The binder covers a mostly helical face of acyl carrier protein from Desulfovibrio, where hydrophobic side chains lie among acidic residues and arginines.

Target sequence: MSVDIKALQQALKDAGIAPANGGEWLADVPLLRQGLDSIDFPAFIALLEDRFKVSISDAEMMRLRTLNDFAAFLDGKAG

Starting nanobody sequence: QVQLVESGGGLVQPGGSLRLSCAASGIPIGILGAGWYRQAPGKQRELVARSISESRTDYADSVKGRFTISRDNDKSTVYLQMNSLKPEDTAVYYCNILFMDLATKDQGASWGQGTQVTVSS

Here is the predicted structure of the unmutated complex.
């Protein structure tokens, strides 16, 4: 089962986090370059850990830049 | 390049307290996450405390209730408050900071050189 980008966009919306452009989060652009700040990034990590019942290590977190990265990572963590 | 300077270590009696500090410098950063690790002679390095966000902290079982990780984002500094220290806490303590470069928005990580904590009567 693949993780849907729409689900990740919704998780950001549920957390009250909006992209700098006022539209939708682009799937191929690093979140930190779209307006996610240093407070919201770790909050998003924690939200994903809770929602998807996974643990995200520091090394893994540092490789996760785009929503596509997060989706692929979450698909791999299903095991 | 981000440089980390640890301080606050030293010699303390059992039951005493120490506050370790880890200050980042070099470039303007936002702290994404932080951790304290320790390594005693002849042992593997172990996680002591990790903070991803203010609501998401993890502690080694051996330090729960005694140690508290915290941070001051305005000073780019991470702290470890160590209370009720025991001889078993003797180790070199290392900080690790995961950061966002505020100019480039790139992610990075840095480690300190370590600070010695010795708990002995």
């Amino acid at each position: 089962m693949s993780v849907d980008i729409k689900a990740l966009q919704q998780a950001l919306k549920d957390a009250g986090i909006a992209p700098a452009n006022g539209g939708e989060w682009l799937a191929d652009v690093p979140l930190l370059r779209q307006g996610l700040d240093s407070i919201d990034f770790p909050a998003f990590i924690a939200l994903l850990e809770d929602r998807f019942k996974v643990s995200i290590s520091d090394a893994e977190m540092m490789r996760l830049r785009t929503l596509n990265d997060f989706a692929a990572f979450l698909d791999g963590k299903a095991g | 390049q981000v440089q980390l300077v640890e301080s606050g270590g030293g010699l303390v009696q059992p039951g005493g307290s120490l506050r370790l500090s880890c200050a980042a410098s070099g470039i303007p950063i936002g702290i994404l996450g932080a951790g304290w690790y320790r390594q005693a002679p002849g042992k593997q390095r172990e996680l002591v405390a990790r903070s991803i966000s203010e609501s998401r902290t993890d502690y080694a079982d051996s330090v729960k209730g005694r140690f508290t990780i915290s941070r001051d984002n305005d000073k780019s500094t991470v702290y470890l408050q160590m209370n009720s220290l025991k001889p078993e806490d003797t180790a070199v303590y290392y900080c690790n900071i995961l950061f966002m470069d505020l100019a480039t928005k790139d992610q990075g990580a840095s480690w300190g050189q370590g600070t010695q904590v010795t708990v002995s009567s």

Residues are numbered sequentially along each chain, not by an antibody scheme. All structures and effects on binding here are computed, and none has been tested experimentally. Each variant is built on and compared with the template, the best design so far.

In CDR3, Lys105 rests against the target's Leu32 and Arg33, while Ala109 has no steady contact. Would K105G with A109G be expected to raise or lower binding? Lower it, most likely. No reliable pose emerges, perhaps because the glycines remove packing and loosen the loop.

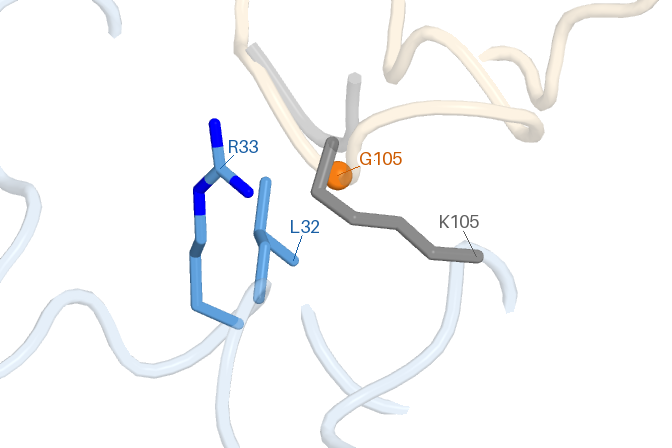
K105G beside the target's Leu32 and Arg33, with the old side chain gray, the new orange and target residues blue. These views use one predicted model apiece and draw its polar contacts as dashes; only those that persist from model to model count as bonds in the text.

Gly33 in CDR1 makes no lasting contact with the target. Does G33Y damage the interface? Yes, binding likely suffers. The complex is modelled without confidence, so a ring may be hard to accommodate in these surroundings.

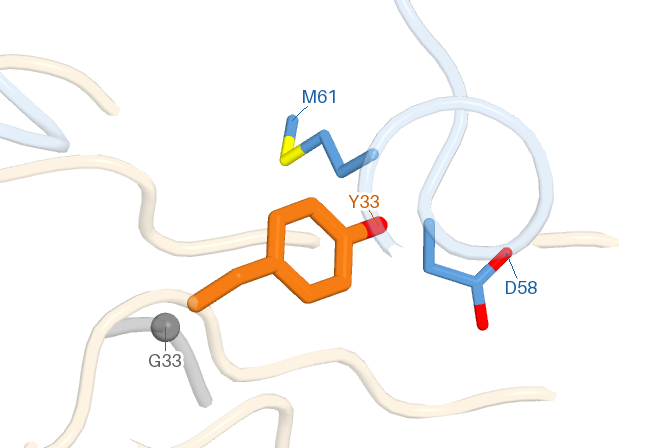
G33Y with the target's Asp58 and Met61.

Asn96 and Thr104 in CDR3 only graze the target's Asp58 and Arg33, respectively. Should N96R with T104I be considered a downgrade? Yes, a large predicted one. The pose is uncertain, and such faint original contacts do not explain the loss.

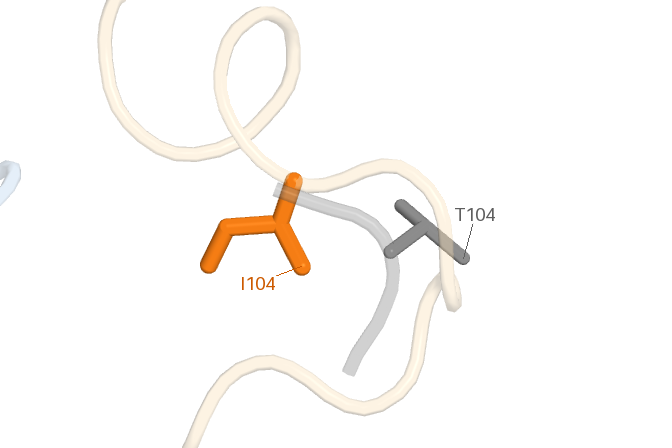
T104I, with no target residue near enough to draw.

Ile52 in CDR2 lies against the target's Pro42, Ile45 and Met61. Gln107 in CDR3 contacts the target's Leu32 and Met62 and hydrogen-bonds to its backbone at Met61 and Leu64. Does I52M with Q107K hurt binding? Yes, badly, by prediction. No dependable pose results. Lysine cannot reproduce an amide's hydrogen bonding, though the methionine may share the blame.

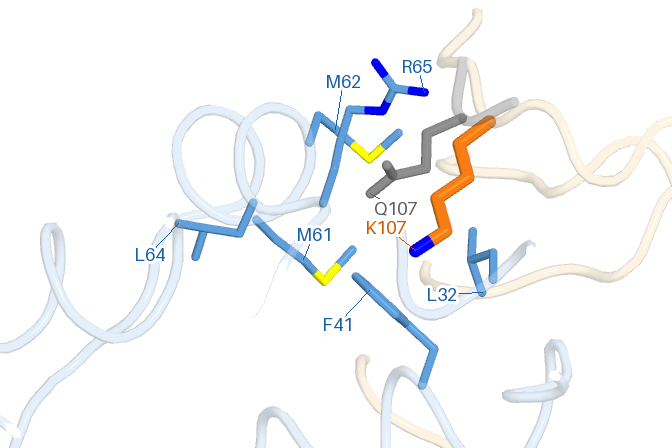
Q107K, overlaid on the template's pose, with the target's Leu32, Phe41, Met61, Met62, Leu64 and Arg65.

Leu98 in CDR3 nestles against the target's Asp58, Met61 and Met62, while Thr104 skims its Arg33. Is the variant with L98Y and T104W expected to keep, gain or lose binding? It is likely to lose a great deal. Its placement is unresolved, and either large ring could be crowding the interface.

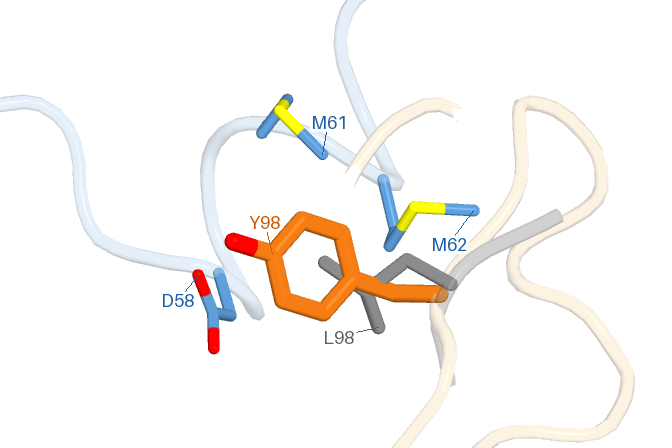
L98Y, overlaid on the template's pose, with the target's Asp58, Met61 and Met62.

In CDR1, Ile31 brushes the target's Ser38, and the binder's Leu32 packs against that serine and Phe41. Is I31T with L32K harmful or helpful to the complex? Very harmful, the modelling suggests. No convincing pose is found. A charge beside the target's phenylalanine is a plausible cause, but it is not tested alone.

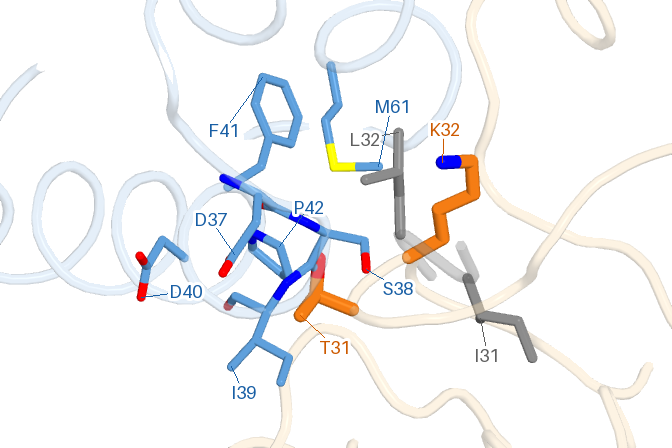
L32K and I31T, overlaid on the template's pose, with target residues Asp37 through Pro42 and Met61.

Gly33 offers no steady contact, and Ile52 touches the target's Pro42, Ile45 and Met61. Would G33Y together with I52L be expected to raise or lower binding? Raise it, most likely, and this variant becomes the template. Tyr33 settles against the target's Asp58 and Met61, while Leu52 keeps the isoleucine's partners and adds Ala46. The binder's Arg50 loses its salt bridge to the target's Asp58, and its Ser53 leaves the target's Pro42. Since G33Y alone fared worse, leucine's different branching may let the ring fit, although I52L is never tried separately.

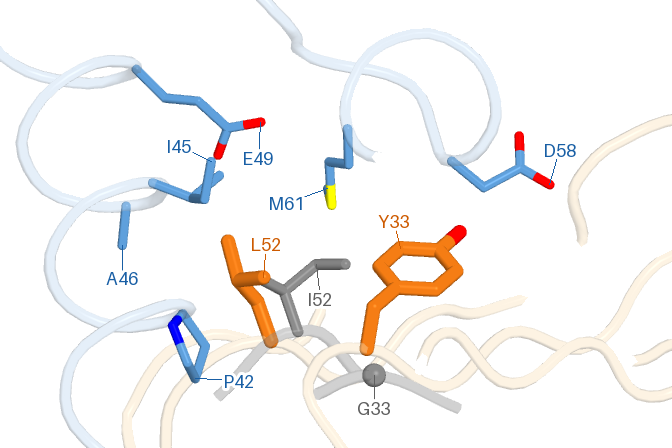
I52L and G33Y with the target's Pro42, Ile45, Ala46, Glu49, Asp58 and Met61.

Ser53 in CDR2 now has no regular partner. Does S53T damage the interface? No, it likely benefits binding, and it is carried forward. Thr53 reaches the target's Pro42, and the binder's Leu98 gains packing against the target's Asp58. The added methyl group probably suits proline's nonpolar ring.

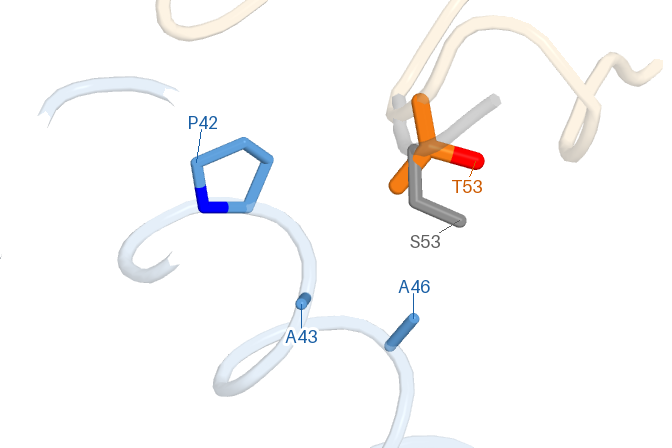
S53T with the target's Pro42, Ala43 and Ala46.

Arg56 in CDR2 leans on the target's Ala46 and forms salt bridges with Glu49 and Asp50, while the binder's Leu98 covers the target's Asp58, Met61 and Met62. Is R56V with L98H a downgrade? Yes, a steep one in the prediction. No trustworthy pose remains. Valine cannot pair with acids and histidine is polar for a methionine patch, so either could be responsible.

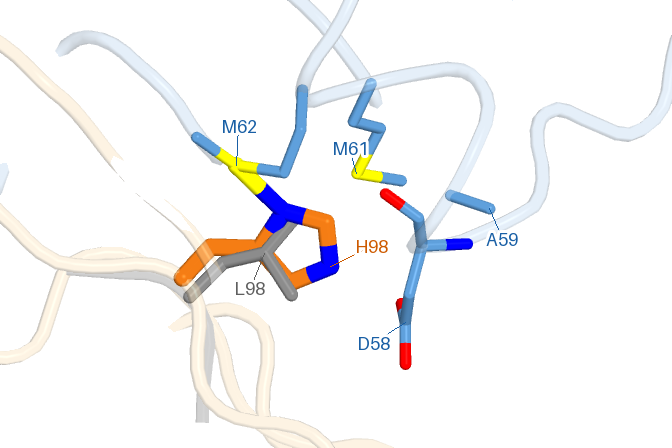
L98H with the target's Asp58, Ala59, Met61 and Met62.

Leu98 holds those same contacts, and the binder's Gln107 touches the target's Leu32 and Phe41 and hydrogen-bonds to its Met61 backbone. Does L98N with Q107L hurt binding? Yes, it is predicted to suffer greatly, with no clear pose. The pair puts an amide at a hydrophobic contact and removes one from a hydrogen-bonding site, and both changes may matter.

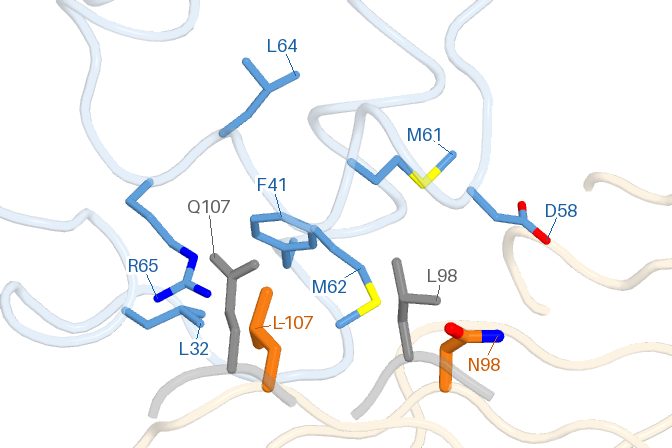
Q107L and L98N with the target's Leu32, Phe41, Asp58, Met61, Met62, Leu64 and Arg65.

Ile31 in CDR1 only just reaches the target's Ser38. Is the I31S variant expected to keep, gain or lose binding? It is likely to lose binding. Serine touches just as lightly. The binder's Lys105 gains packing on the target's Leu32, but its Arg56 and Gln107 lose packing on the target's Ala46 and Phe41. Isoleucine may help indirectly, by supporting the loop's shape.

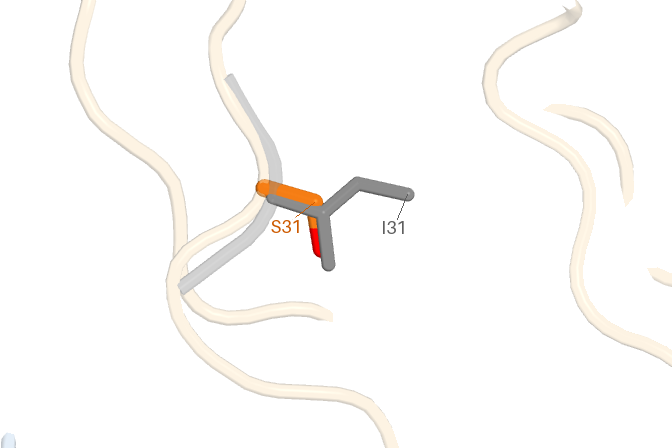
I31S, with no target residue within drawing range.

Arg50 in CDR2 now forms a salt bridge with the target's Glu49 and a hydrogen bond to its Ile56 backbone. Is R50H harmful or helpful? Harmful, by prediction. His50 makes no steady contact, probably being too short and too weakly charged. A new hydrogen bond from the binder's Arg56 to the target's Ala46 backbone does not appear to compensate.

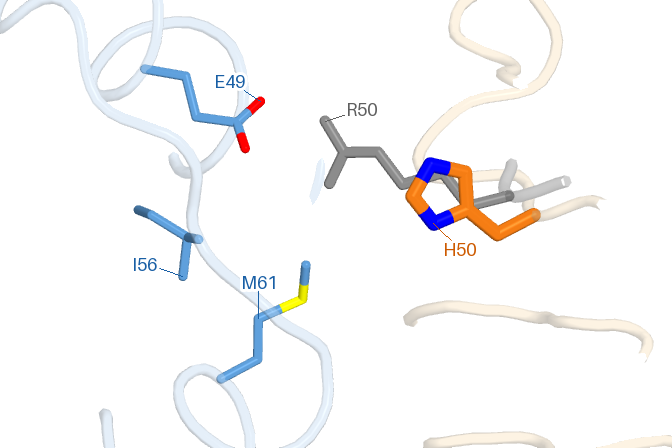
R50H with the target's Glu49, Ile56 and Met61.

In CDR3, Asn96 grazes the target's Asp58, and Gly108 its Met62. Would N96V with G108Y be expected to raise or lower binding? Raise it, most likely, and both enter the template. The new residues remain marginal contacts, but the binder's framework Tyr37 now packs against the target's Asp58. Either substitution may work by reshaping the base of the loop.

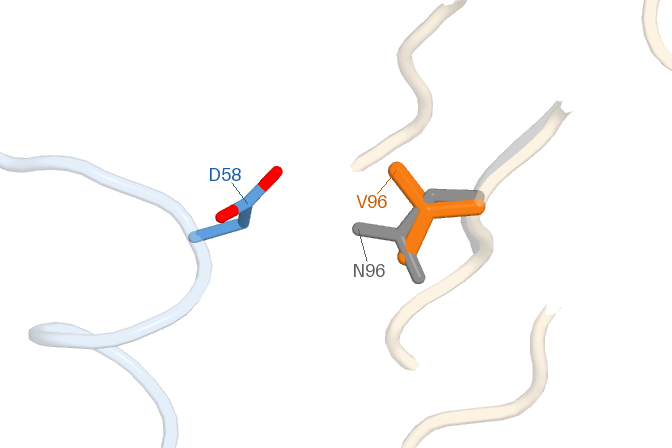
N96V with the target's Asp58.

Tyr108 skims the target's Met62, and the binder's Ala109 now rests on it. Does Y108V with A109W damage the interface? Yes, binding likely suffers severely. Val108 has no steady contact, Trp109 spreads over the target's Asp58 and Met62, and the binder's Leu98 loses that methionine. The tryptophan may displace better packing, though losing the tyrosine could also contribute.

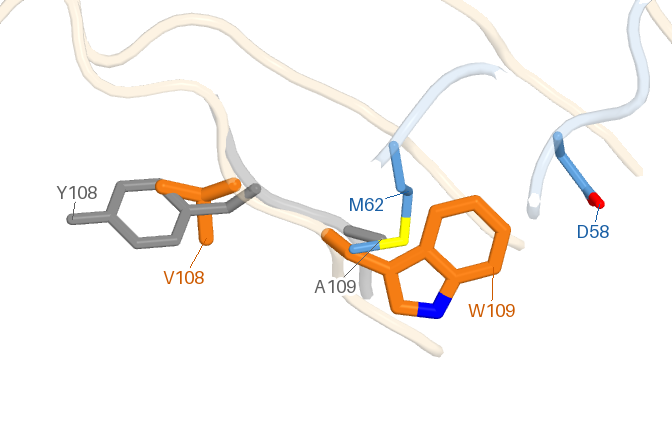
A109W and Y108V with the target's Asp58 and Met62.

Ile31 still brushes the target's Ser38, and Asp106 in CDR3 forms a salt bridge with the target's Arg33. Is I31L with D106E a downgrade? No, it is essentially a lateral move in the prediction, and the template stays. Leu31 remains peripheral, while Glu106 pairs with the target's Arg33 and Arg65. Both substitutions preserve the chemistry, and the added bridge brings no evident net gain.

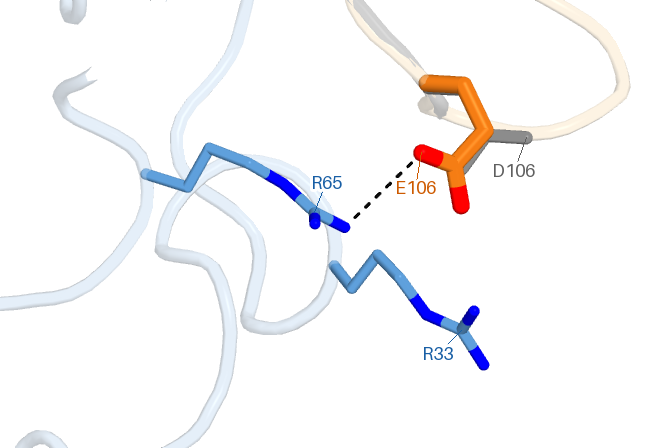
D106E with the target's Arg33 and Arg65.

The binder's Tyr33 and Leu98 both press on the target's Asp58 and Met61, with Leu98 also reaching Met62. Does Y33H with L98G hurt binding? Yes, the expected loss is large. No pose is well supported, plausibly because shrinking both side chains uncovers the methionine patch.

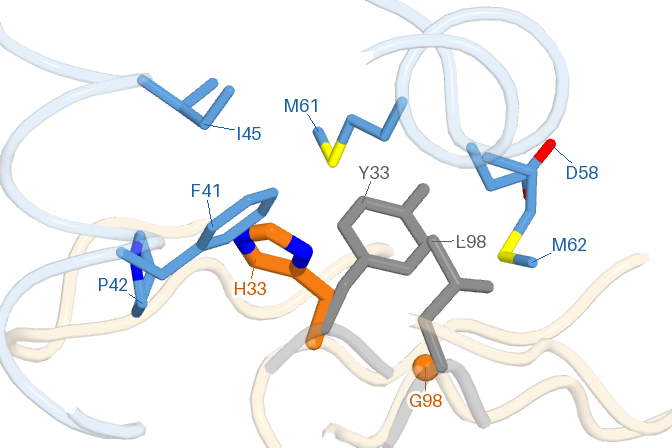
Y33H and L98G, overlaid on the template's pose, with the target's Phe41, Pro42, Ile45, Asp58, Met61 and Met62.

The best design overall carries G33Y, I52L, S53T, N96V and G108Y. It has a confidently modelled interface and is predicted to bind far better than the starting nanobody.

Final sequence: QVQLVESGGGLVQPGGSLRLSCAASGIPIGILYAGWYRQAPGKQRELVARSLTESRTDYADSVKGRFTISRDNDKSTVYLQMNSLKPEDTAVYYCVILFMDLATKDQYASWGQGTQVTVSS

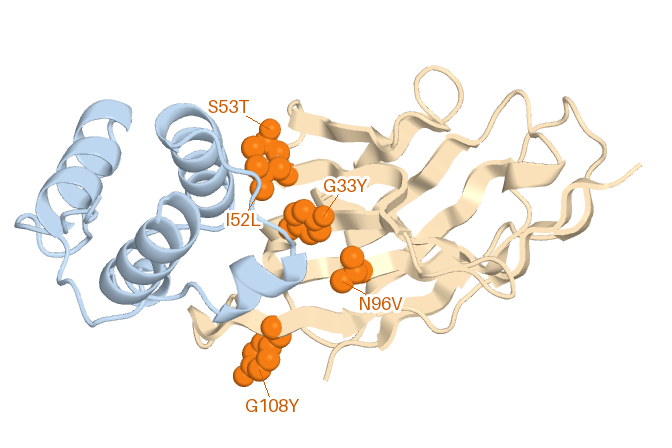
The final complex, with the target pale blue, the binder pale orange and the substituted side chains as orange spheres.

The predictions favor well-fitted nonpolar cover for this target's hydrophobic patches. The binder's Leu98 and Ala109 meet the target's Met62, and Leu98 shares Met61 with Tyr33, which is favored when accompanied by Leu52. The binder's Leu52 and Thr53 meet the target's Pro42, while its Leu32 and Met100 sit by the target's Phe41 and Leu32, respectively. Val96 and Tyr108 in the binder are favored as a pair.

Around this core, the models favor complementary charges and hydrogen bonds: arginines at binder positions 50 and 56 for the target's Glu49 and Asp50, an acid at 106 for its Arg33, Tyr37 for its Asp58, and Gln107 for its Met61 backbone.

They disfavor histidine at binder position 50 and serine at 31, where a hydrophobic residue seems preferable despite little contact. Replacing the binder's Leu32, Leu98 or Gln107, putting glycine at 105 or adding tryptophan at 109 also looks risky, although each was tried only alongside another substitution.